Side-chain swaps in a nanobody against a bacterial acylphosphatase

The target was an acylphosphatase from Gammaproteobacteria, a small enzyme that hydrolyses acyl phosphates. Its site comprised a helix, a neighbouring strand and the loop between them, and the binder was a 125-residue nanobody.

Target sequence: MTKRTIRVRVSGHVQGVGYREFVRRHAERWGLTGHAINQDDGAVEVIACGEATAIAELIDLLWEGPPAADVIEVSVEEATLIAPASFTTS

Starting nanobody: QVQLVETGGGLVQTGGSLRLSCKASGRTDGIYLMGWFRQAPGKERDFVAKIRWSSGTTTYADSVKGRFTISRDNASNMVYLLMNNLKPEDTAVYYCAAVVEYIVTPRTSIFRIYWGQGTQVTVSS

Structure prediction before any mutation:
């Protein structure tokens, strides 16, 4: 059982298109905790913590996004954070 | 830095088959995933299929499962989409996409997405 935490910045046309809910929905299905937060410059920040295999699935999904999104770049960094109890959006 | 060229589109009757090809060129040493999306007139671009470049693991949209097959040839930097039992609803421009990983540090990667120009698939009734 290997837990990982990643901090992700998703750039492109990713706000106002359901991106955060898209991420939250899949993260919950895979047992990941964290958050997806709109940034002032138009990007979305994702913090995700959970099993390494679930984190890999999430990374594969982030560049896809919901139909209305247009993802240009995904920056992924390993992080050390206290594991949250759930996955939230704001 | 990566160029993608799709071929194989065309006009086909309902129930028919087509095979799309996409060649990646340029700086291809970081290819992480390749895949296909499609966009019908007046609709948003939809995910169709993707394949992890190293492992060959595939994922399909529910609407195409059992009918479409994605495959790759790492040596030639080609990805293919075999489309069987085509329906009028499959009419769209099909886009090849490549997700390229750029390792910045051992702890940080940037993934960039590159798109082809698209190839038209038209399925007549």
């Amino acid at each position: 059982m290997t837990k990982r935490t990643i901090r992700v910045r998703v750039s492109g046309h990713v706000q106002g298109v359901g991106y955060r809910e898209f991420v939250r929905r899949h993260a919950e299905r895979w047992g990941l905790t964290g958050h997806a937060i709109n940034q002032d410059d138009g990007a979305v920040e994702v913090i995700a913590c959970g099993e390494a295999t679930a984190i890999a699935e999430l990374i594969d999904l982030l560049w896809e996004g919901p139909p209305a999104a247009d993802v240009i770049e995904v920056s992924v960094e390993e992080a050390t954070l206290i594991a949250p109890a759930s996955f939230t959006t704001s | 830095q990566v160029q993608l060229v799709e071929t194989g589109g065309g006009l086909v009757q309902t129930g028919g088959s087509l095979r799309l090809s996409c060649k990646a060129s340029g700086r291809t040493d970081g290819i992480y995933l390749m895949g296909w999306f499609r966009q019908a007139p007046g609709k948003e671009r939809d995910f169709v299929a993707k394949i992890r470049w190293s492992s060959g693991t595939t994922t399909y949209a529910d609407s195409v499962k059992g009918r479409f097959t994605i495959s790759r040839d790492n040596a030639s930097n080609m990805v293919y989409l075999l489309m069987n039992n085509l329906k009028p609803e499959d009419t769209a421009v099909y886009y090849c996409a490549a997700v390229v990983e750029y390792i910045v540090t051992p702890r940080t990667s940037i993934f960039r997405i590159y798109w082809g120009q698209g190839t038209q698939v038209t399925v007549s009734s």

Residues were numbered sequentially along each chain, without an antibody numbering scheme. All structures were predicted and every effect came from comparing computed interfaces, so nothing here was measured.

At the start, the nanobody's CDR3 ran along the target strand, making backbone hydrogen bonds with I72, V74, V76 and E78. CDR1 and CDR2 faced the target helix, where W63 lay near the acidic D60 and E64, and framework residues reached target P67, A68 and D70. Each round applied one or two swaps to the incumbent, the best design so far, and was judged against it.

1. In the S109M variant, the predicted interaction with the target was weakened. This CDR3 position made a backbone hydrogen bond with target V76 as either serine or methionine, and the longer side chain found no new partner. The contacts did not explain the loss, and the starting design remained the incumbent.

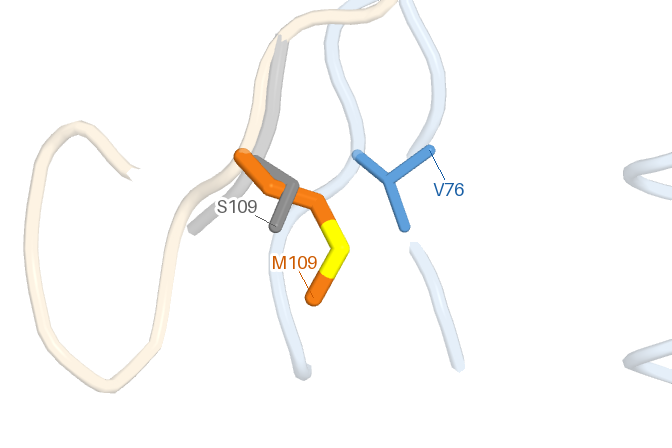
S109M beside target V76, with the old side chain in gray, the new one in orange and the target's residues in blue. Dashes in these pictures mark polar contacts in a single prediction; the text follows the consensus of the predictions, so the two can differ.

2. The effect of K50I, in CDR2, was computed to be highly favorable for binding. Lysine had formed a salt bridge with target E64 and a hydrogen bond to the backbone of D60, whereas isoleucine only grazed D60. Binder Y32 also gained contact with target I59. Confining a charged group at an interface carries a cost, which lysine's bonds may not have repaid in these surroundings. The variant became the incumbent.

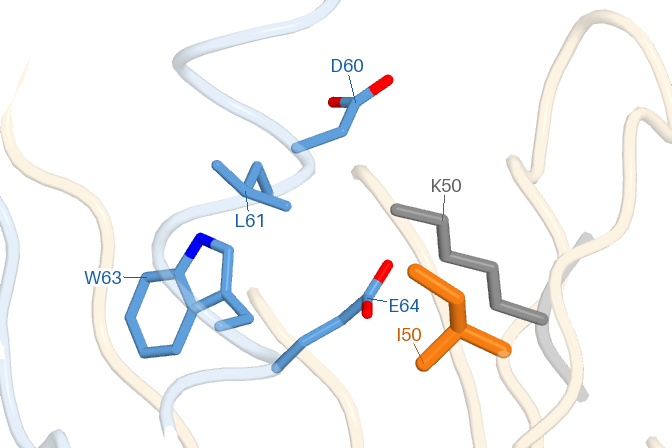
K50I with target D60, L61, W63 and E64.

3. With S109T, the binder was predicted to hold the target more firmly. The backbone bond to target V76 persisted, while contact with target I59 passed from binder Y32 to F111. Threonine's branched side chain suits an extended strand, so it may have steadied CDR3 in a way that serine and methionine did not. The swap was carried forward alongside I50.

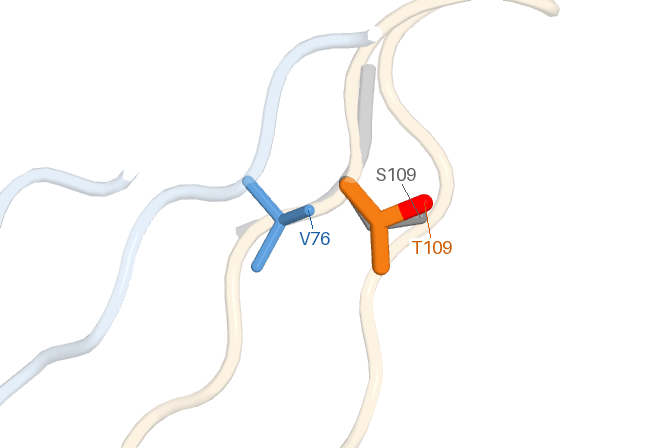
S109T beside target V76.

4. Pairing L33I in CDR1 with F111Y in CDR3 led to a large loss of predicted affinity. Leucine had rested against target D60, but isoleucine lay against W63. Tyrosine kept phenylalanine's contacts with target I59, V74 and V76 and lost the one with W63. Binder I50 gained packing with target W63, while binder Y32 and I113 lost theirs with target D60 and I72, respectively. This round alone could not divide the loss between the swaps, and neither was kept.

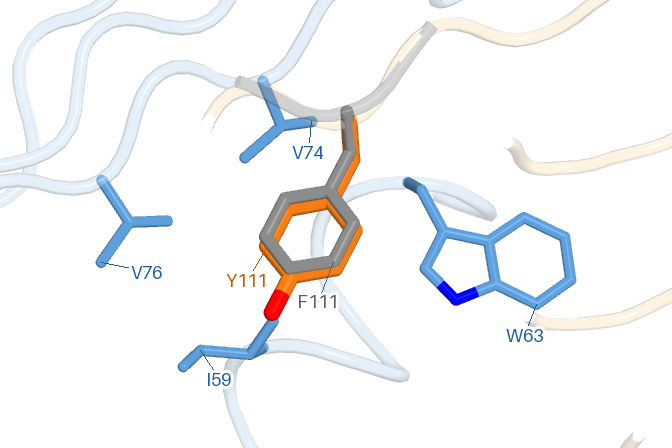
F111Y among target I59, W63, V74 and V76.

5. Y32W in CDR1 with I110W in CDR3 made a far worse binder in the prediction. Y32 had hydrogen-bonded to target D60 and lain against it, and I110 had covered target E73 and S75. The variant could not be placed reliably on the target, so its contacts were unknown. Either bulky indole might have been hard to accommodate, and the incumbent stood.

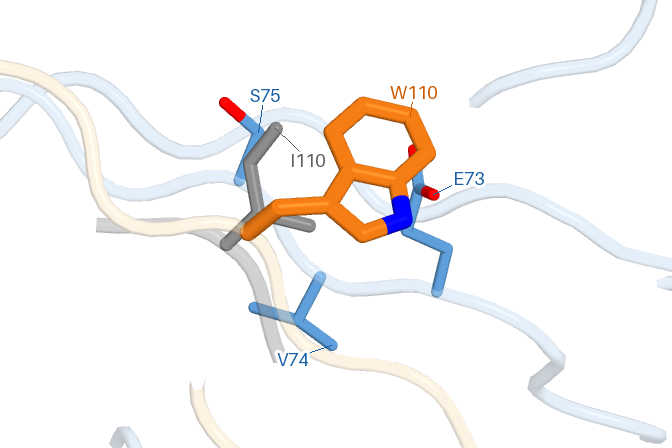
I110W with target E73, V74 and S75, the variant being laid onto the earlier design's pose.

6. In the variant with R107L and F111Y, both in CDR3, the modelled interaction was essentially preserved. Leucine retained arginine's backbone bond and packing with target E78. Tyrosine reproduced phenylalanine's contacts with target I59, W63, V74 and V76. That tolerance cast suspicion on L33I in round 4, but the incumbent did not change.

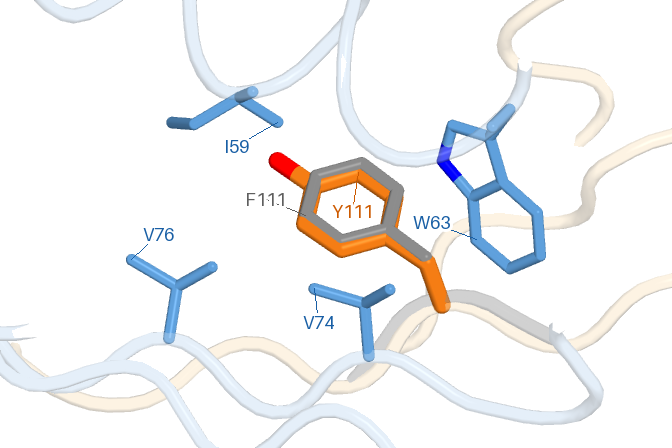
F111Y with target I59, W63, V74 and V76.

7. The combined effect of I50K and the CDR3 swap V99M was predicted to be favorable. The restored lysine regained its bonds to target E64 and the D60 backbone, and now also lay against W63. Methionine touched target W63 as valine had. Binder L33, F37 and A97 gained contact with that indole while F111 lost it.

   A fuller enclosure of target W63 plausibly helped, and may have given lysine a better setting than it had before round 2. Neither swap was tested alone on this background, and both entered the incumbent.

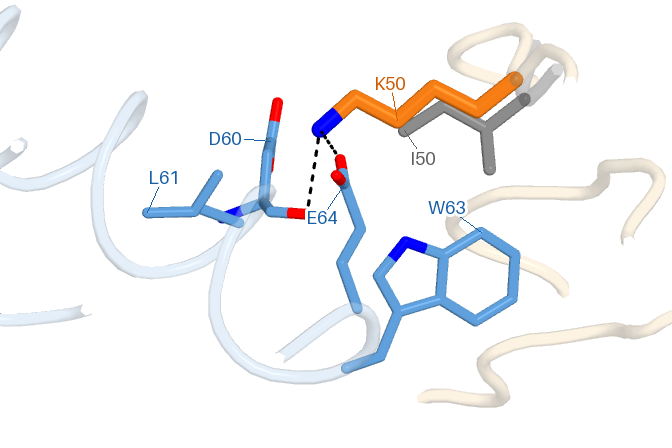
I50K with target D60, L61, W63 and E64.

8. With L33A, the binder was expected to hold the target far less firmly. Leucine had spanned target D60 and W63, but alanine reached only W63. Binder F37 and A97 also lost contact with the indole, although K50 gained packing with target E64. Leucine's length and shape appeared to support the enclosure of W63, a reading also consistent with the isoleucine variant. L33 stayed.

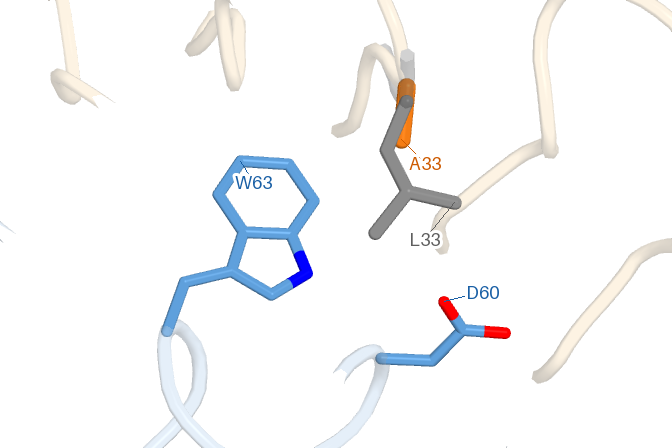
L33A beside target D60 and W63.

9. The K50F variant showed a loss of predicted affinity. Phenylalanine lay against target W63 and E64 but could form neither of lysine's polar bonds. Binder L33, F37 and A97 lost contact with target W63, and F111 regained it. Given the earlier gain with isoleucine, shape and surroundings probably mattered here more than charge alone. K50 was retained.

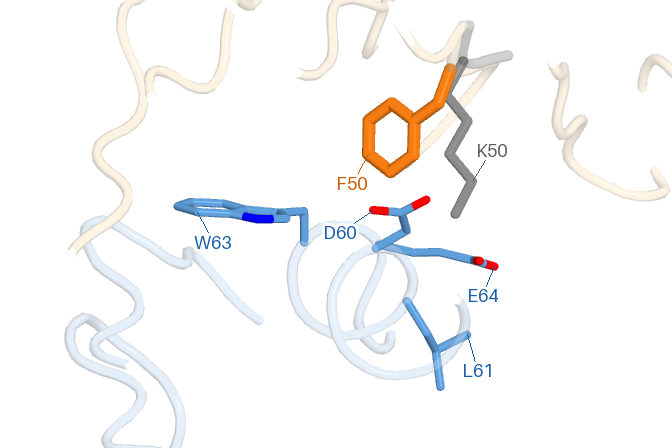
K50F with target D60, L61, W63 and E64.

10. Y32D gave a far worse predicted binder. Tyrosine's hydrogen bond and packing with target D60 were replaced by a carboxylate close to that acidic residue. Charge repulsion, added to the loss of those contacts, was the likely cause. The swap was discarded.

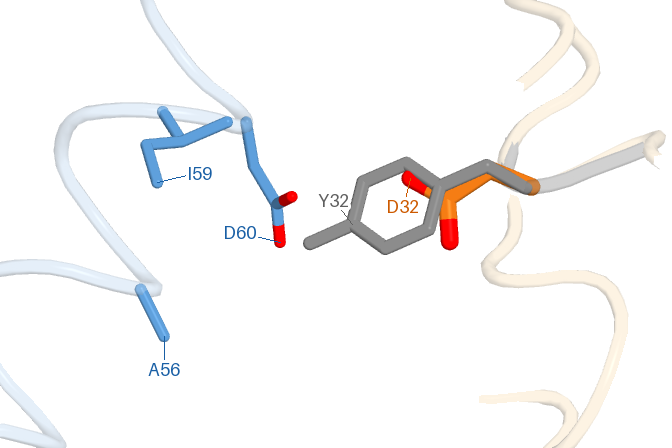
Y32D near target A56, I59 and D60.

11. In the T109P variant, the computed interaction was greatly weakened. Proline kept a backbone bond with target V76 and added packing there, and binder M99 reached target V74. However, the backbone bond between binder R107 and target E78 disappeared. Proline's ring restricts the main chain and may have bent this end of the strand pairing out of line. T109 stayed.

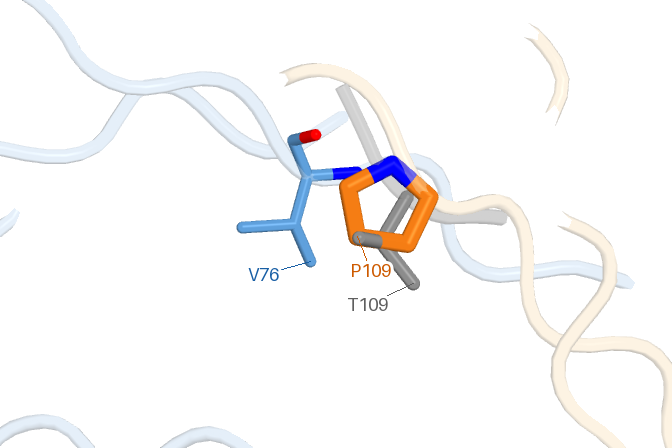
T109P beside target V76.

12. The effect of A98L, in CDR3, was modelled as unfavorable for binding. Alanine and leucine alike made only marginal contact with target W63, so the added bulk brought no new packing. The contacts left the decline unexplained, and A98 was kept.

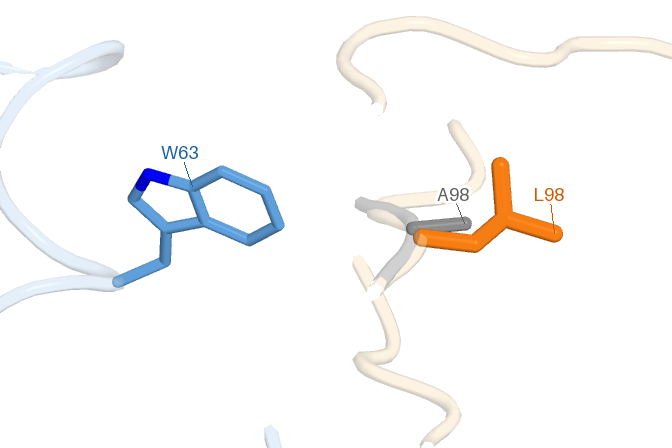
A98L near target W63.

13. With F111Y alone, the binder was predicted to hold the target about as firmly. Both rings lay against target I59, V74 and V76, and the backbone bond to V74 survived. The added hydroxyl seemed neither useful nor costly, which again pointed toward L33I in round 4, though the background had since changed. The incumbent kept F111.

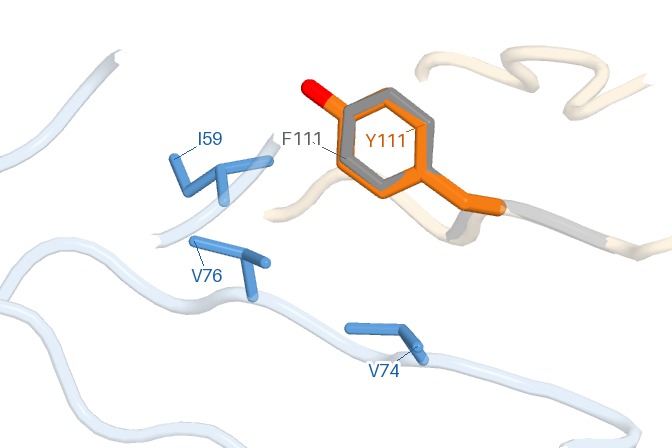
F111Y among target I59, V74 and V76.

14. Combining A97W and M99V in CDR3 brought a large loss of predicted affinity. Both positions still touched target W63, and binder Y32 and F111 joined them as F37 withdrew. Binder Y32 and L33 also lost their packing with target D60. Tryptophan in place of alanine may have crowded the site, but its effect could not be separated from the removal of methionine. Both swaps were dropped.

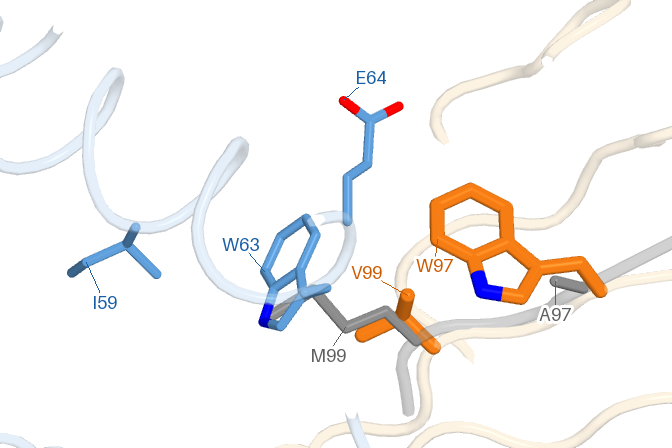
M99V and A97W with target I59, W63 and E64.

15. L33K together with the CDR2 swap R52Q produced a far worse binder in the model. Arginine's salt bridge to target D60 vanished, and glutamine found no lasting partner. Binder K33 touched target W63, and both K33 and K50 formed salt bridges with D60. Yet binder Y32 lost its hold on target D60, and binder E44 lost contact with target A68. The new ion pairs apparently could not replace the original arrangement. Neither swap could be blamed alone, and neither was kept.

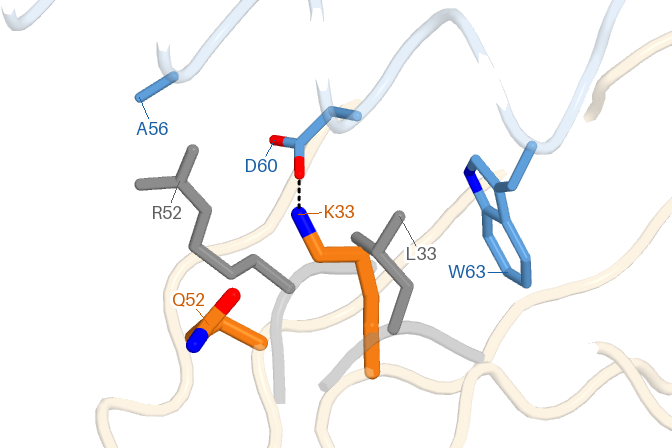
L33K and R52Q with target A56, D60 and W63.

16. In the G35D variant, altered in CDR1, the predicted interaction was much weakened. Glycine had scarcely reached target W63. Aspartate pressed against it and brought a negative charge close to target E64, while binder K50 lost its bond to the D60 backbone and its contact with W63. Repulsion and crowding probably both contributed, and G35 remained.

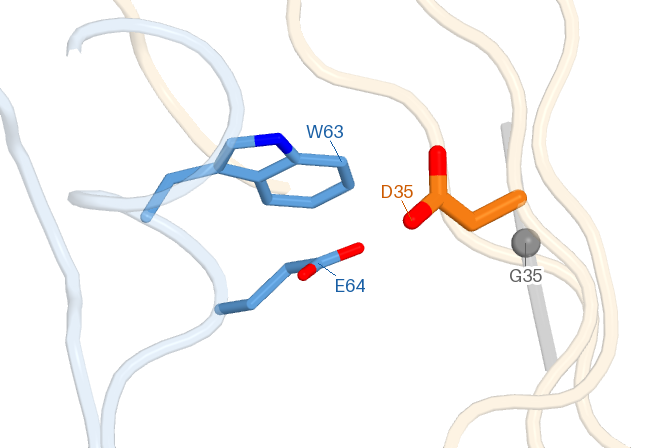
G35D beside target W63 and E64.

17. The computed effect of R107L alone was roughly neutral. Leucine gave up an additional hydrogen bond to the backbone of target E78 but preserved the main-chain pairing and packing with that residue. As in round 6, the position appeared to depend more on its backbone than on its charge. The incumbent stood.

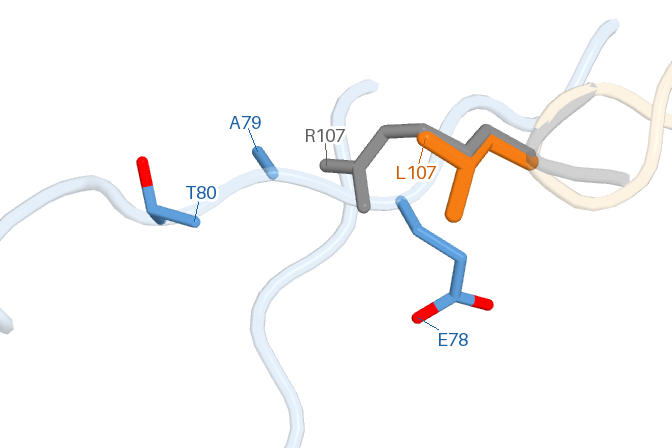
R107L with target E78, A79 and T80.

18. With M99F, the binder was expected to hold the target less firmly. Phenylalanine kept the contact with target W63 and extended to V74, but binder F111 lost its own packing with V74. The rigid ring may have competed with its neighbour for space that flexible methionine could share. M99 was retained.

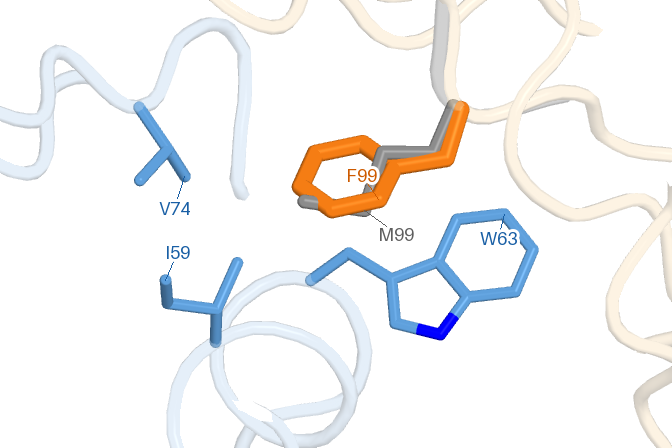
M99F among target I59, W63 and V74.

The best design overall was the incumbent established in round 7. It differed from the start only by V99M and S109T, since position 50 had returned to lysine. It was predicted to bind far better than the starting nanobody, and its interface was modelled with confidence.

Final nanobody: QVQLVETGGGLVQTGGSLRLSCKASGRTDGIYLMGWFRQAPGKERDFVAKIRWSSGTTTYADSVKGRFTISRDNASNMVYLLMNNLKPEDTAVYYCAAMVEYIVTPRTTIFRIYWGQGTQVTVSS

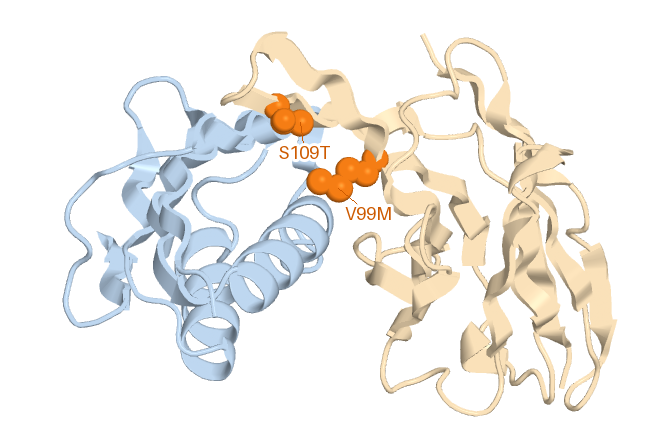
The whole final complex, with the target in pale blue, the binder in pale orange and the side chains that differ from the start as orange spheres.

Along the target strand, the predictions favored an unbroken backbone pairing through binder positions 107, 109, 111 and 113. Threonine was preferred at 109 over serine, methionine or proline. Position 111 accepted either phenylalanine or tyrosine against target I59, V74 and V76, and 107 accepted either arginine or leucine.

At the helix, the predictions favored a close enclosure of target W63 by binder L33, F37, A97, M99 and I113, with small residues kept at 35 and 98. The target's acids were best served by hydrogen-bond donors and positive charges in particular places: binder Y32 and R52 at D60, and K50 at E64. Position 50 appeared to depend on its setting, since isoleucine was much preferred in the starting design. The changes to avoid were acidic residues at 32 or 35, a shortened side chain at 33, proline at 109 and phenylalanine at 50 or 99. Tryptophans at 32, 97 and 110 also warranted caution, though they were tried only in paired swaps.